# Designing a nanobody against a homing endonuclease

The target is a homing endonuclease from Ahtivirus sagseatwo.

Target sequence: MRDRDHKAEYARLTPEQKAKKIARNKLPEVIERKARWSIERESIRKQRFANNFSQVIAFFEERDNHEGCIGCGTYERLELDHINKEDKEFDPRPRMECKTMTKRQWRELDKCQLLCYDCHREKTANQNRK

Starting nanobody, numbered sequentially along its chain: QVQLQESGGGLVQAGGSLRLSCAASGITSSTYLMAWYRQTPGKQRERIAIILSTGRTKYVDSVKGRFTISRDDAKNTMYLQMNSLIPEDTAVYYCNLFIFGSRGNEEFWGRGTQVTVSS

In silico complex, binder last:
């Protein structure tokens, strides 16, 4: 279903078919249905991220034998920080809206640590002095 | 190279106070985190207080309002003021120093100091 080319389908329509499709899309019930689907998709993405992020926290807590931020232990405003910046292949955070995290995503996360905002600033300050 | 020396532990009656100190030497980093941990026999070491290079502090609930962590950066020394002590505070207290690095973090430990609170 996701392989359809909507541009190509629309281009094949006659002028009358195009006009009917435009008019149908302006119907109140179609507008409401599209809005409801958008809200539902947003909720699904948020739920997937929350589930995946809780697994990521558990992964780091077991790997590092440490709760929360590796510096101070807080769970507030946790960020994913690449321990060695030169090992970074991609930013793993945007890709955590997926249903199931891949082996490639877990390999990238293994290069990271959990840092809260305050400790992330501490790390940045130390690196900039060299 | 980094070395940590704790002092100030001992025996104290419940309700009493102690002040622990941790002197650090061999530090080459301009920023570092310092913390106090404690450990009772048969249990895992627990971080109870931490102080950032900015002076910001964080505590576990069991010591909030009773313990105060501070640092004197001129002396590379951290302190733990322990008030209203209870027998449950009996433990070996460890000084910890943590440095973020570009290729990994460094962590250093003191040898520990015993605190015993009698009822």
């Amino acid at each position: 279903m996701r392989d359809r080319d909507h541009k190509a389908e629309y281009a094949r329509l006659t002028p009358e078919q195009k006009a009917k499709k435009i008019a149908r899309n302006k119907l109140p019930e179609v507008i409401e249905r599209k809005a409801r689907w958008s809200i539902e998709r947003e909720s699904i993405r948020k739920q997937r991220f929350a589930n995946n992020f809780s697994q990521v926290i558990a992964f780091f807590e077991e790997r590092d034998n440490h709760e929360g931020c590796i510096g101070c232990g807080t769970y507030e405003r946790l960020e994913l920080d690449h321990i060695n910046k030169e090992d970074k292949e991609f930013d793993p955070r945007p890709r955590m809206e997926c249903k199931t995290m891949t082996k490639r995503q877990w390999r990238e996360l293994d290069k990271c640590q959990l840092l809260c905002y305050d400790c992330h600033r501490e790390k940045t300050a130390n690196q900039n002095r060299k | 190279q980094v070395q940590l020396q704790e002092s100030g532990g001992g025996l104290v009656q419940a309700g009493g106070s102690l002040r622990l100190s941790c002197a650090a030497s061999g530090i080459t980093s301009s920023t570092y985190l310092m913390a106090w941990y404690r450990q009772t026999p048969g249990k895992q070491r627990e971080r109870i207080a931490i102080i950032l290079s900015t002076g910001r502090t964080k505590y576990v609930d069991s010591v909030k309002g009773r313990f105060t962590i501070s640092r004197d950066d001129a002396k590379n020394t951290m302190y733990l003021q322990m008030n209203s002590l209870i027998p449950e505070d009996t433990a070996v207290y460890y000084c910890n120093l943590f440095i973020f690095g570009s290729r990994g973090n460094e962590e250093f430990w003191g040898r520990g100091t015993q605190v015993t609170v009698s009822s």

Every structure and binding effect described here is computed, not measured.

## Trial 1: T31S and G104D

The starting nanobody is the first template. Its CDR1 residue T31 hydrogen-bonds to and packs against target N126, while G104 in CDR3 grazes target I83. What happens with serine at 31 and aspartate at 104?

Result: The pair is expected to reduce affinity, and the variant cannot be placed reliably. Either the lost methyl group or the added charge could be responsible.

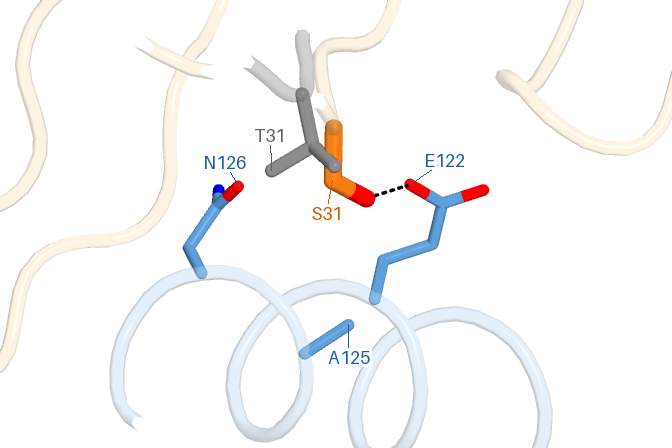
T31S near target E122, A125 and N126, with the old side chain gray, the new one orange and target residues blue. Here and below, any dashes link polar atoms that lie close in one sampled model; a bond that most other predictions lack is treated as absent in the text.

## Trial 2: T31H and S53K

Binder T31 contacts target N126, and S53 in CDR2 hydrogen-bonds to target E122 through both backbone and side chain. Would histidine and lysine suit these positions?

Result: The variant scores far below the template, with no dependable binding geometry. Lysine complements glutamate in charge, but either larger side chain may crowd the target helix.

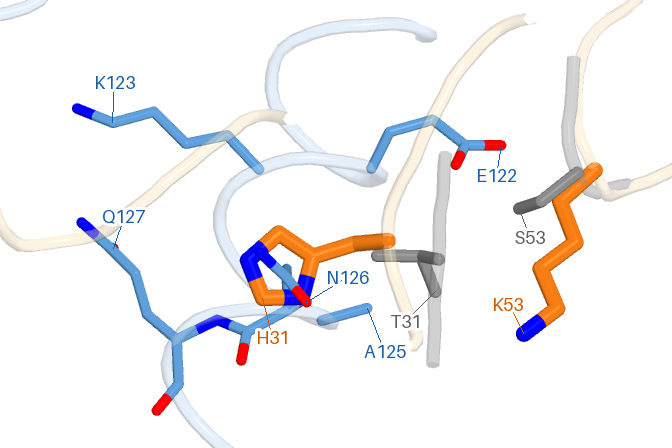
T31H and S53K, overlaid on the template's pose, near target E122, K123, A125, N126 and Q127.

## Trial 3: T31S and F100Y

Binder T31 rests on target N126. In CDR3, F100 lies against target L115, C119, E122 and K123, and its backbone bonds to N126. What if T31 loses its methyl and F100 gains a hydroxyl?

Result: This design is less likely to bind, by the model, and its placement is uncertain. Burying a hydroxyl may be costly, but T31S could also explain the drop.

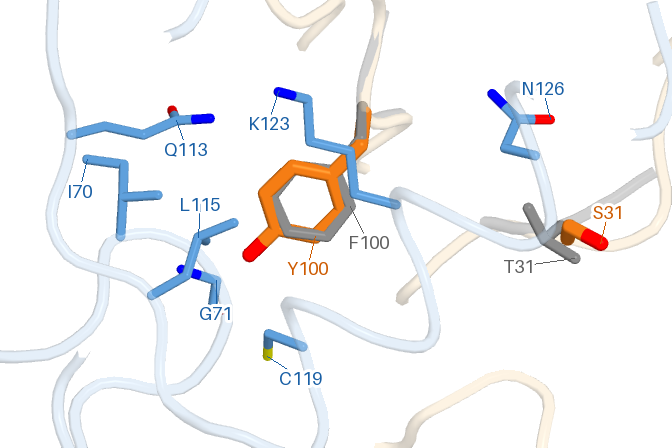
F100Y and T31S, overlaid on the template's pose, with target residues including L115, C119, K123 and N126.

## Trial 4: R56Y

R56 in CDR2 packs against target D118 and forms a salt bridge with it. Can tyrosine take its place?

Result: The change is computed to be unfavorable, and no trustworthy complex emerges. With these neighbors, the ring apparently cannot make up for the lost charge pairing.

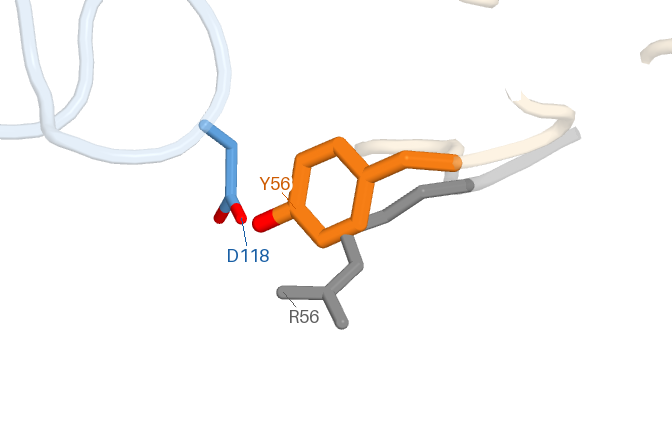
R56Y beside target D118.

## Trial 5: S29R

S29 in CDR1 hydrogen-bonds to target N126. How does a long, positively charged arginine compare?

Result: Predicted affinity is essentially unchanged, so the template stays. R29 bonds to both the side chain and backbone of N126, perhaps offset by the cost of immobilizing a flexible residue.

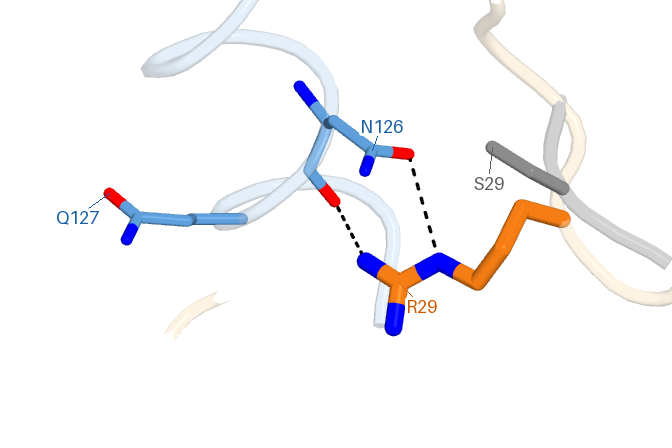
S29R near target N126 and Q127.

## Trial 6: I50T

I50 in CDR2 sits against C72 in a target loop. What does the smaller, more polar threonine do here?

Result: The change is expected to enhance affinity, and this design becomes the template. T50 still touches C72, so the contacts do not explain the gain. A smaller polar group may sit more comfortably beside the loop backbone.

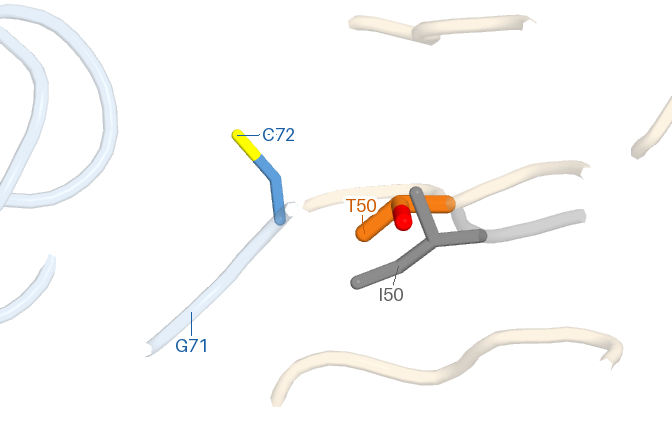
I50T beside target G71 and C72.

## Trial 7: T31I and S102K

Binder T31 now simply packs against target N126, while S102 in CDR3 brushes target I83, N84 and Q127. What follows from isoleucine at 31 and lysine at 102?

Result: The variant scores level with the template and is not kept. I31 reaches target A125, N126 and R129, K102 meets Q127, and binder T54 gains a backbone bond to target E122. The added contacts bring no net predicted benefit.

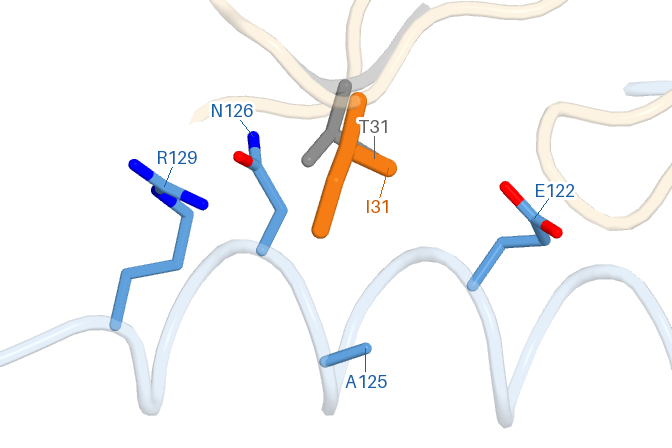
T31I with target E122, A125, N126 and R129.

## Trial 8: S53L

Binder S53 hydrogen-bonds to target E122 through its hydroxyl and backbone. How does leucine fare there?

Result: A large loss of affinity is predicted, and the binding mode is unresolved. Leucine probably puts too much nonpolar bulk against the charged glutamate.

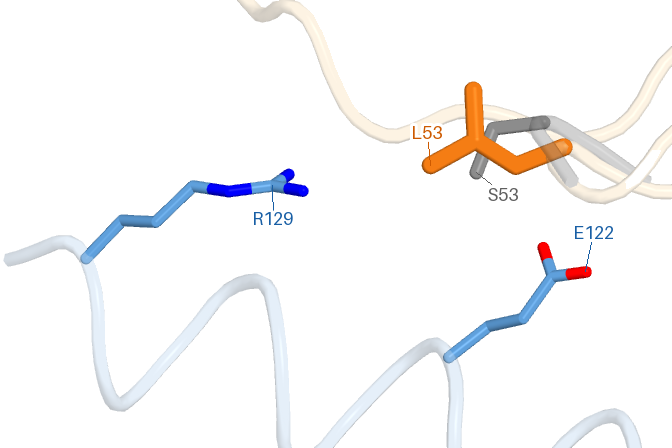
S53L near target E122 and R129.

## Trial 9: G101D

G101 in CDR3 makes only glancing contact with target I83 and K123. What does an aspartate bring?

Result: The change is computed to be strongly unfavorable, leaving no reliable placement. Despite the nearby lysine, the loop may need glycine's small size or backbone freedom.

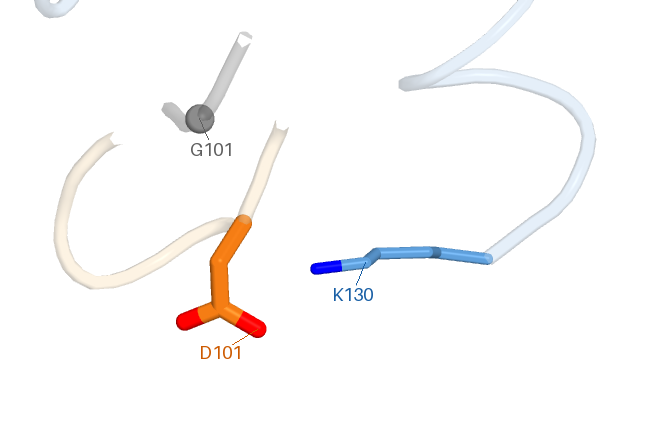
G101D, overlaid on the template's pose, with target K130.

## Trial 10: S53K and F98M

Binder S53 bonds to target E122, and F98 in CDR3 leans on target I70. How do lysine at 53 and methionine at 98 perform together?

Result: By the model, this variant is much less likely to bind, and its position is unclear. F98M is not tested alone, but every variant enlarging S53 fares very poorly, suggesting limited room there.

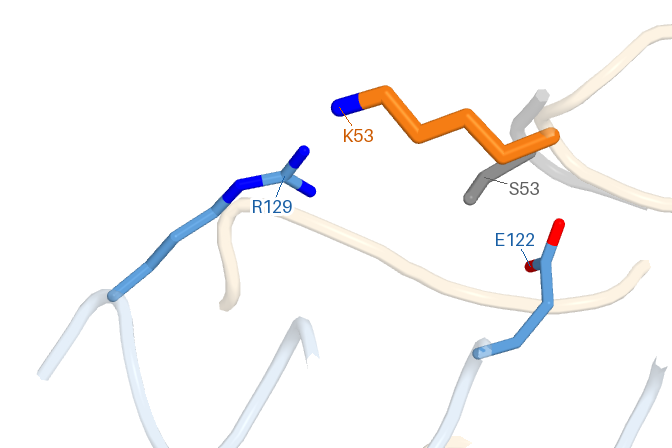
S53K near target E122 and R129.

## Trial 11: L52A and K58Y

In CDR2, L52 packs against target D118 and E122, while K58 touches target C72 and forms a salt bridge with D118. What comes of alanine at 52 and tyrosine at 58?

Result: The pair scores above the template, and both changes carry forward. Y58 lies along target C72, G73 and T74, bonding to the G73 backbone, while A52 only skims E122. Binder R47 and T50 gain bonds to the target loop backbone. At E122, binder T54 gains a bond, but L33 loses its packing and S53 its bonds. A closer fit to the loop may outweigh these losses and the missing salt bridge, though neither change can be credited alone.

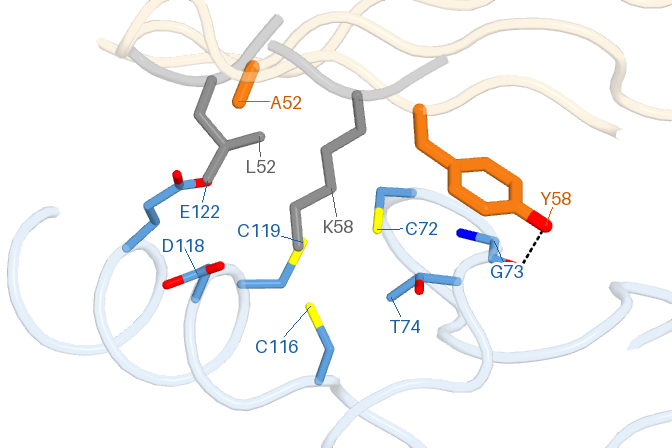
K58Y and L52A with target residues including C72, G73, T74, D118 and E122.

## Trial 12: S102L

Binder S102 lightly touches target I83, N84 and Q127. Does leucine make a difference?

Result: The change is computed to be neutral and is not adopted. L102 packs against Q127, a polar, probably peripheral partner that may offer a hydrophobic group little.

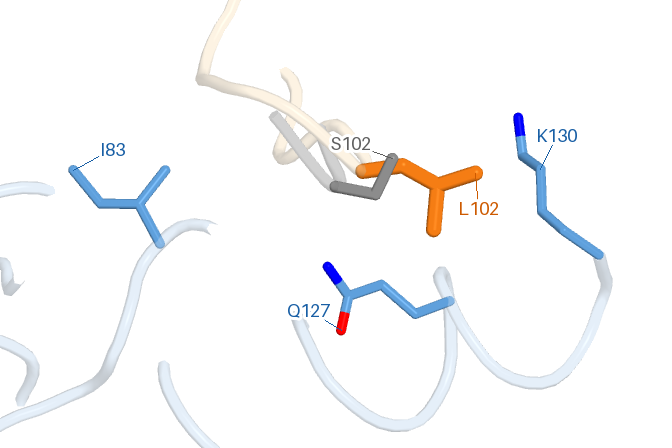
S102L with target I83, Q127 and K130.

## Trial 13: R56Y

Binder R56 now packs against target D118 and forms salt bridges with both D118 and E122. How does tyrosine fare in a template carrying T50, A52 and Y58?

Result: This time the change is expected to enhance affinity, giving a new template. Y56 covers target C72, C116, D118 and C119. Binder L33, A52 and S53 regain contact with E122, while Y37, R47 and T50 each lose a bond to the target loop. The reversal from trial 4 suggests that the intervening changes, perhaps L52A especially, make room for the ring.

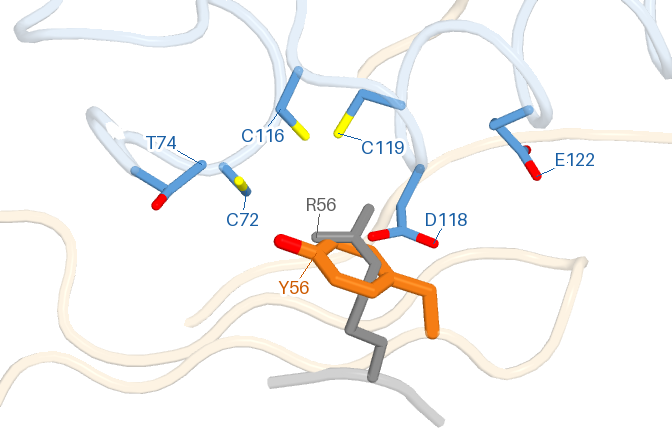
R56Y with target C72, T74, C116, D118, C119 and E122.

## Trial 14: A52N and S102I

Binder A52 rests against target E122, and S102 grazes target I83 and N84. What is the effect of asparagine at 52 and isoleucine at 102?

Result: The variant falls far below the template in predicted affinity. Both new residues make only faint contact. Binder R47 gains a bond to target H66, but Y56 leaves C72 and C116, and T54 loses its backbone bond to E122. Since leucine is tolerated at 102, asparagine crowding CDR2 is the likelier cause, though it is not isolated.

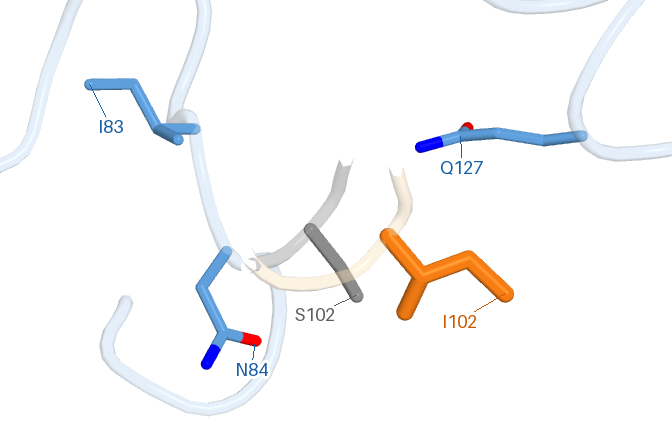
S102I with target I83, N84 and Q127.

## Trial 15: F100W

Binder F100 packs against target L115, E122 and K123. How does tryptophan's larger ring system compare?

Result: The change is expected to reduce affinity sharply. W100 keeps L115 and K123 and exchanges E122 for C119, while target H66 bonds to binder R47 instead of E107. These modest shifts do not fully explain the drop, but the site may be sized for phenylalanine.

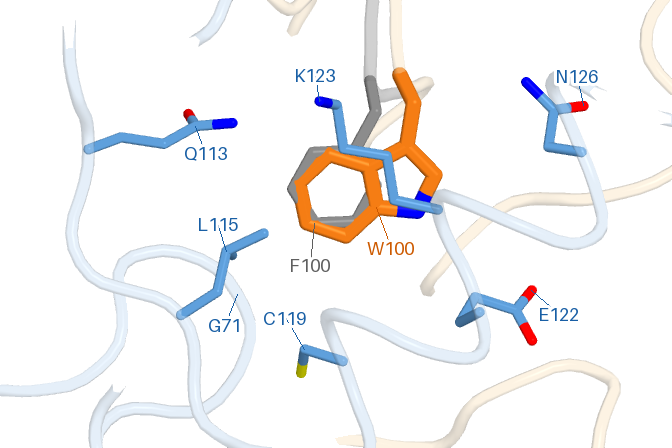
F100W with target residues including L115, C119, E122 and K123.

## What this target wants from a binder

The best design comes from trial 13 and carries I50T, L52A, R56Y and K58Y. It scores far above the starting nanobody, although its predicted interface is only moderately confident.

Final sequence: QVQLQESGGGLVQAGGSLRLSCAASGITSSTYLMAWYRQTPGKQRERIATIASTGYTYYVDSVKGRFTISRDDAKNTMYLQMNSLIPEDTAVYYCNLFIFGSRGNEEFWGRGTQVTVSS

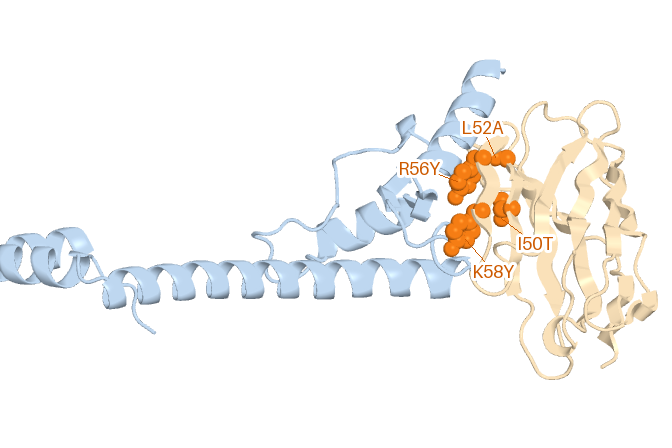
The final complex, with the target pale blue, the binder pale orange and side chains that differ from the start as orange spheres.

The predictions favor a CDR2 that combines small residues with aromatic ones. Around target C72, they favor threonine at binder position 50 and tyrosines at 56 and 58, with alanine at 52. Y56 extends onto target C116, D118 and C119, but it helps only once its neighbors have changed. Framework R47 bonds to the backbone of the same target loop at C69 through G71.

Target E122 is the polar hub, met by binder S53 and the backbones of Y32 and T54, with L33 packed alongside. Binder S29 and T31 bond to target N126, and arginine at 29 is tolerated. In CDR3, the predictions favor keeping F100 against target L115 and K123, with glycine at 101. Binder F98, N105 and E107 add contacts with target I70, Q113 and H66, respectively.

The computed results argue against bulk at 53, aspartate at 101, tryptophan at 100 and, less certainly, asparagine at 52. Larger residues at 102 show no benefit. Overall, close fit appears to matter more here than salt bridges.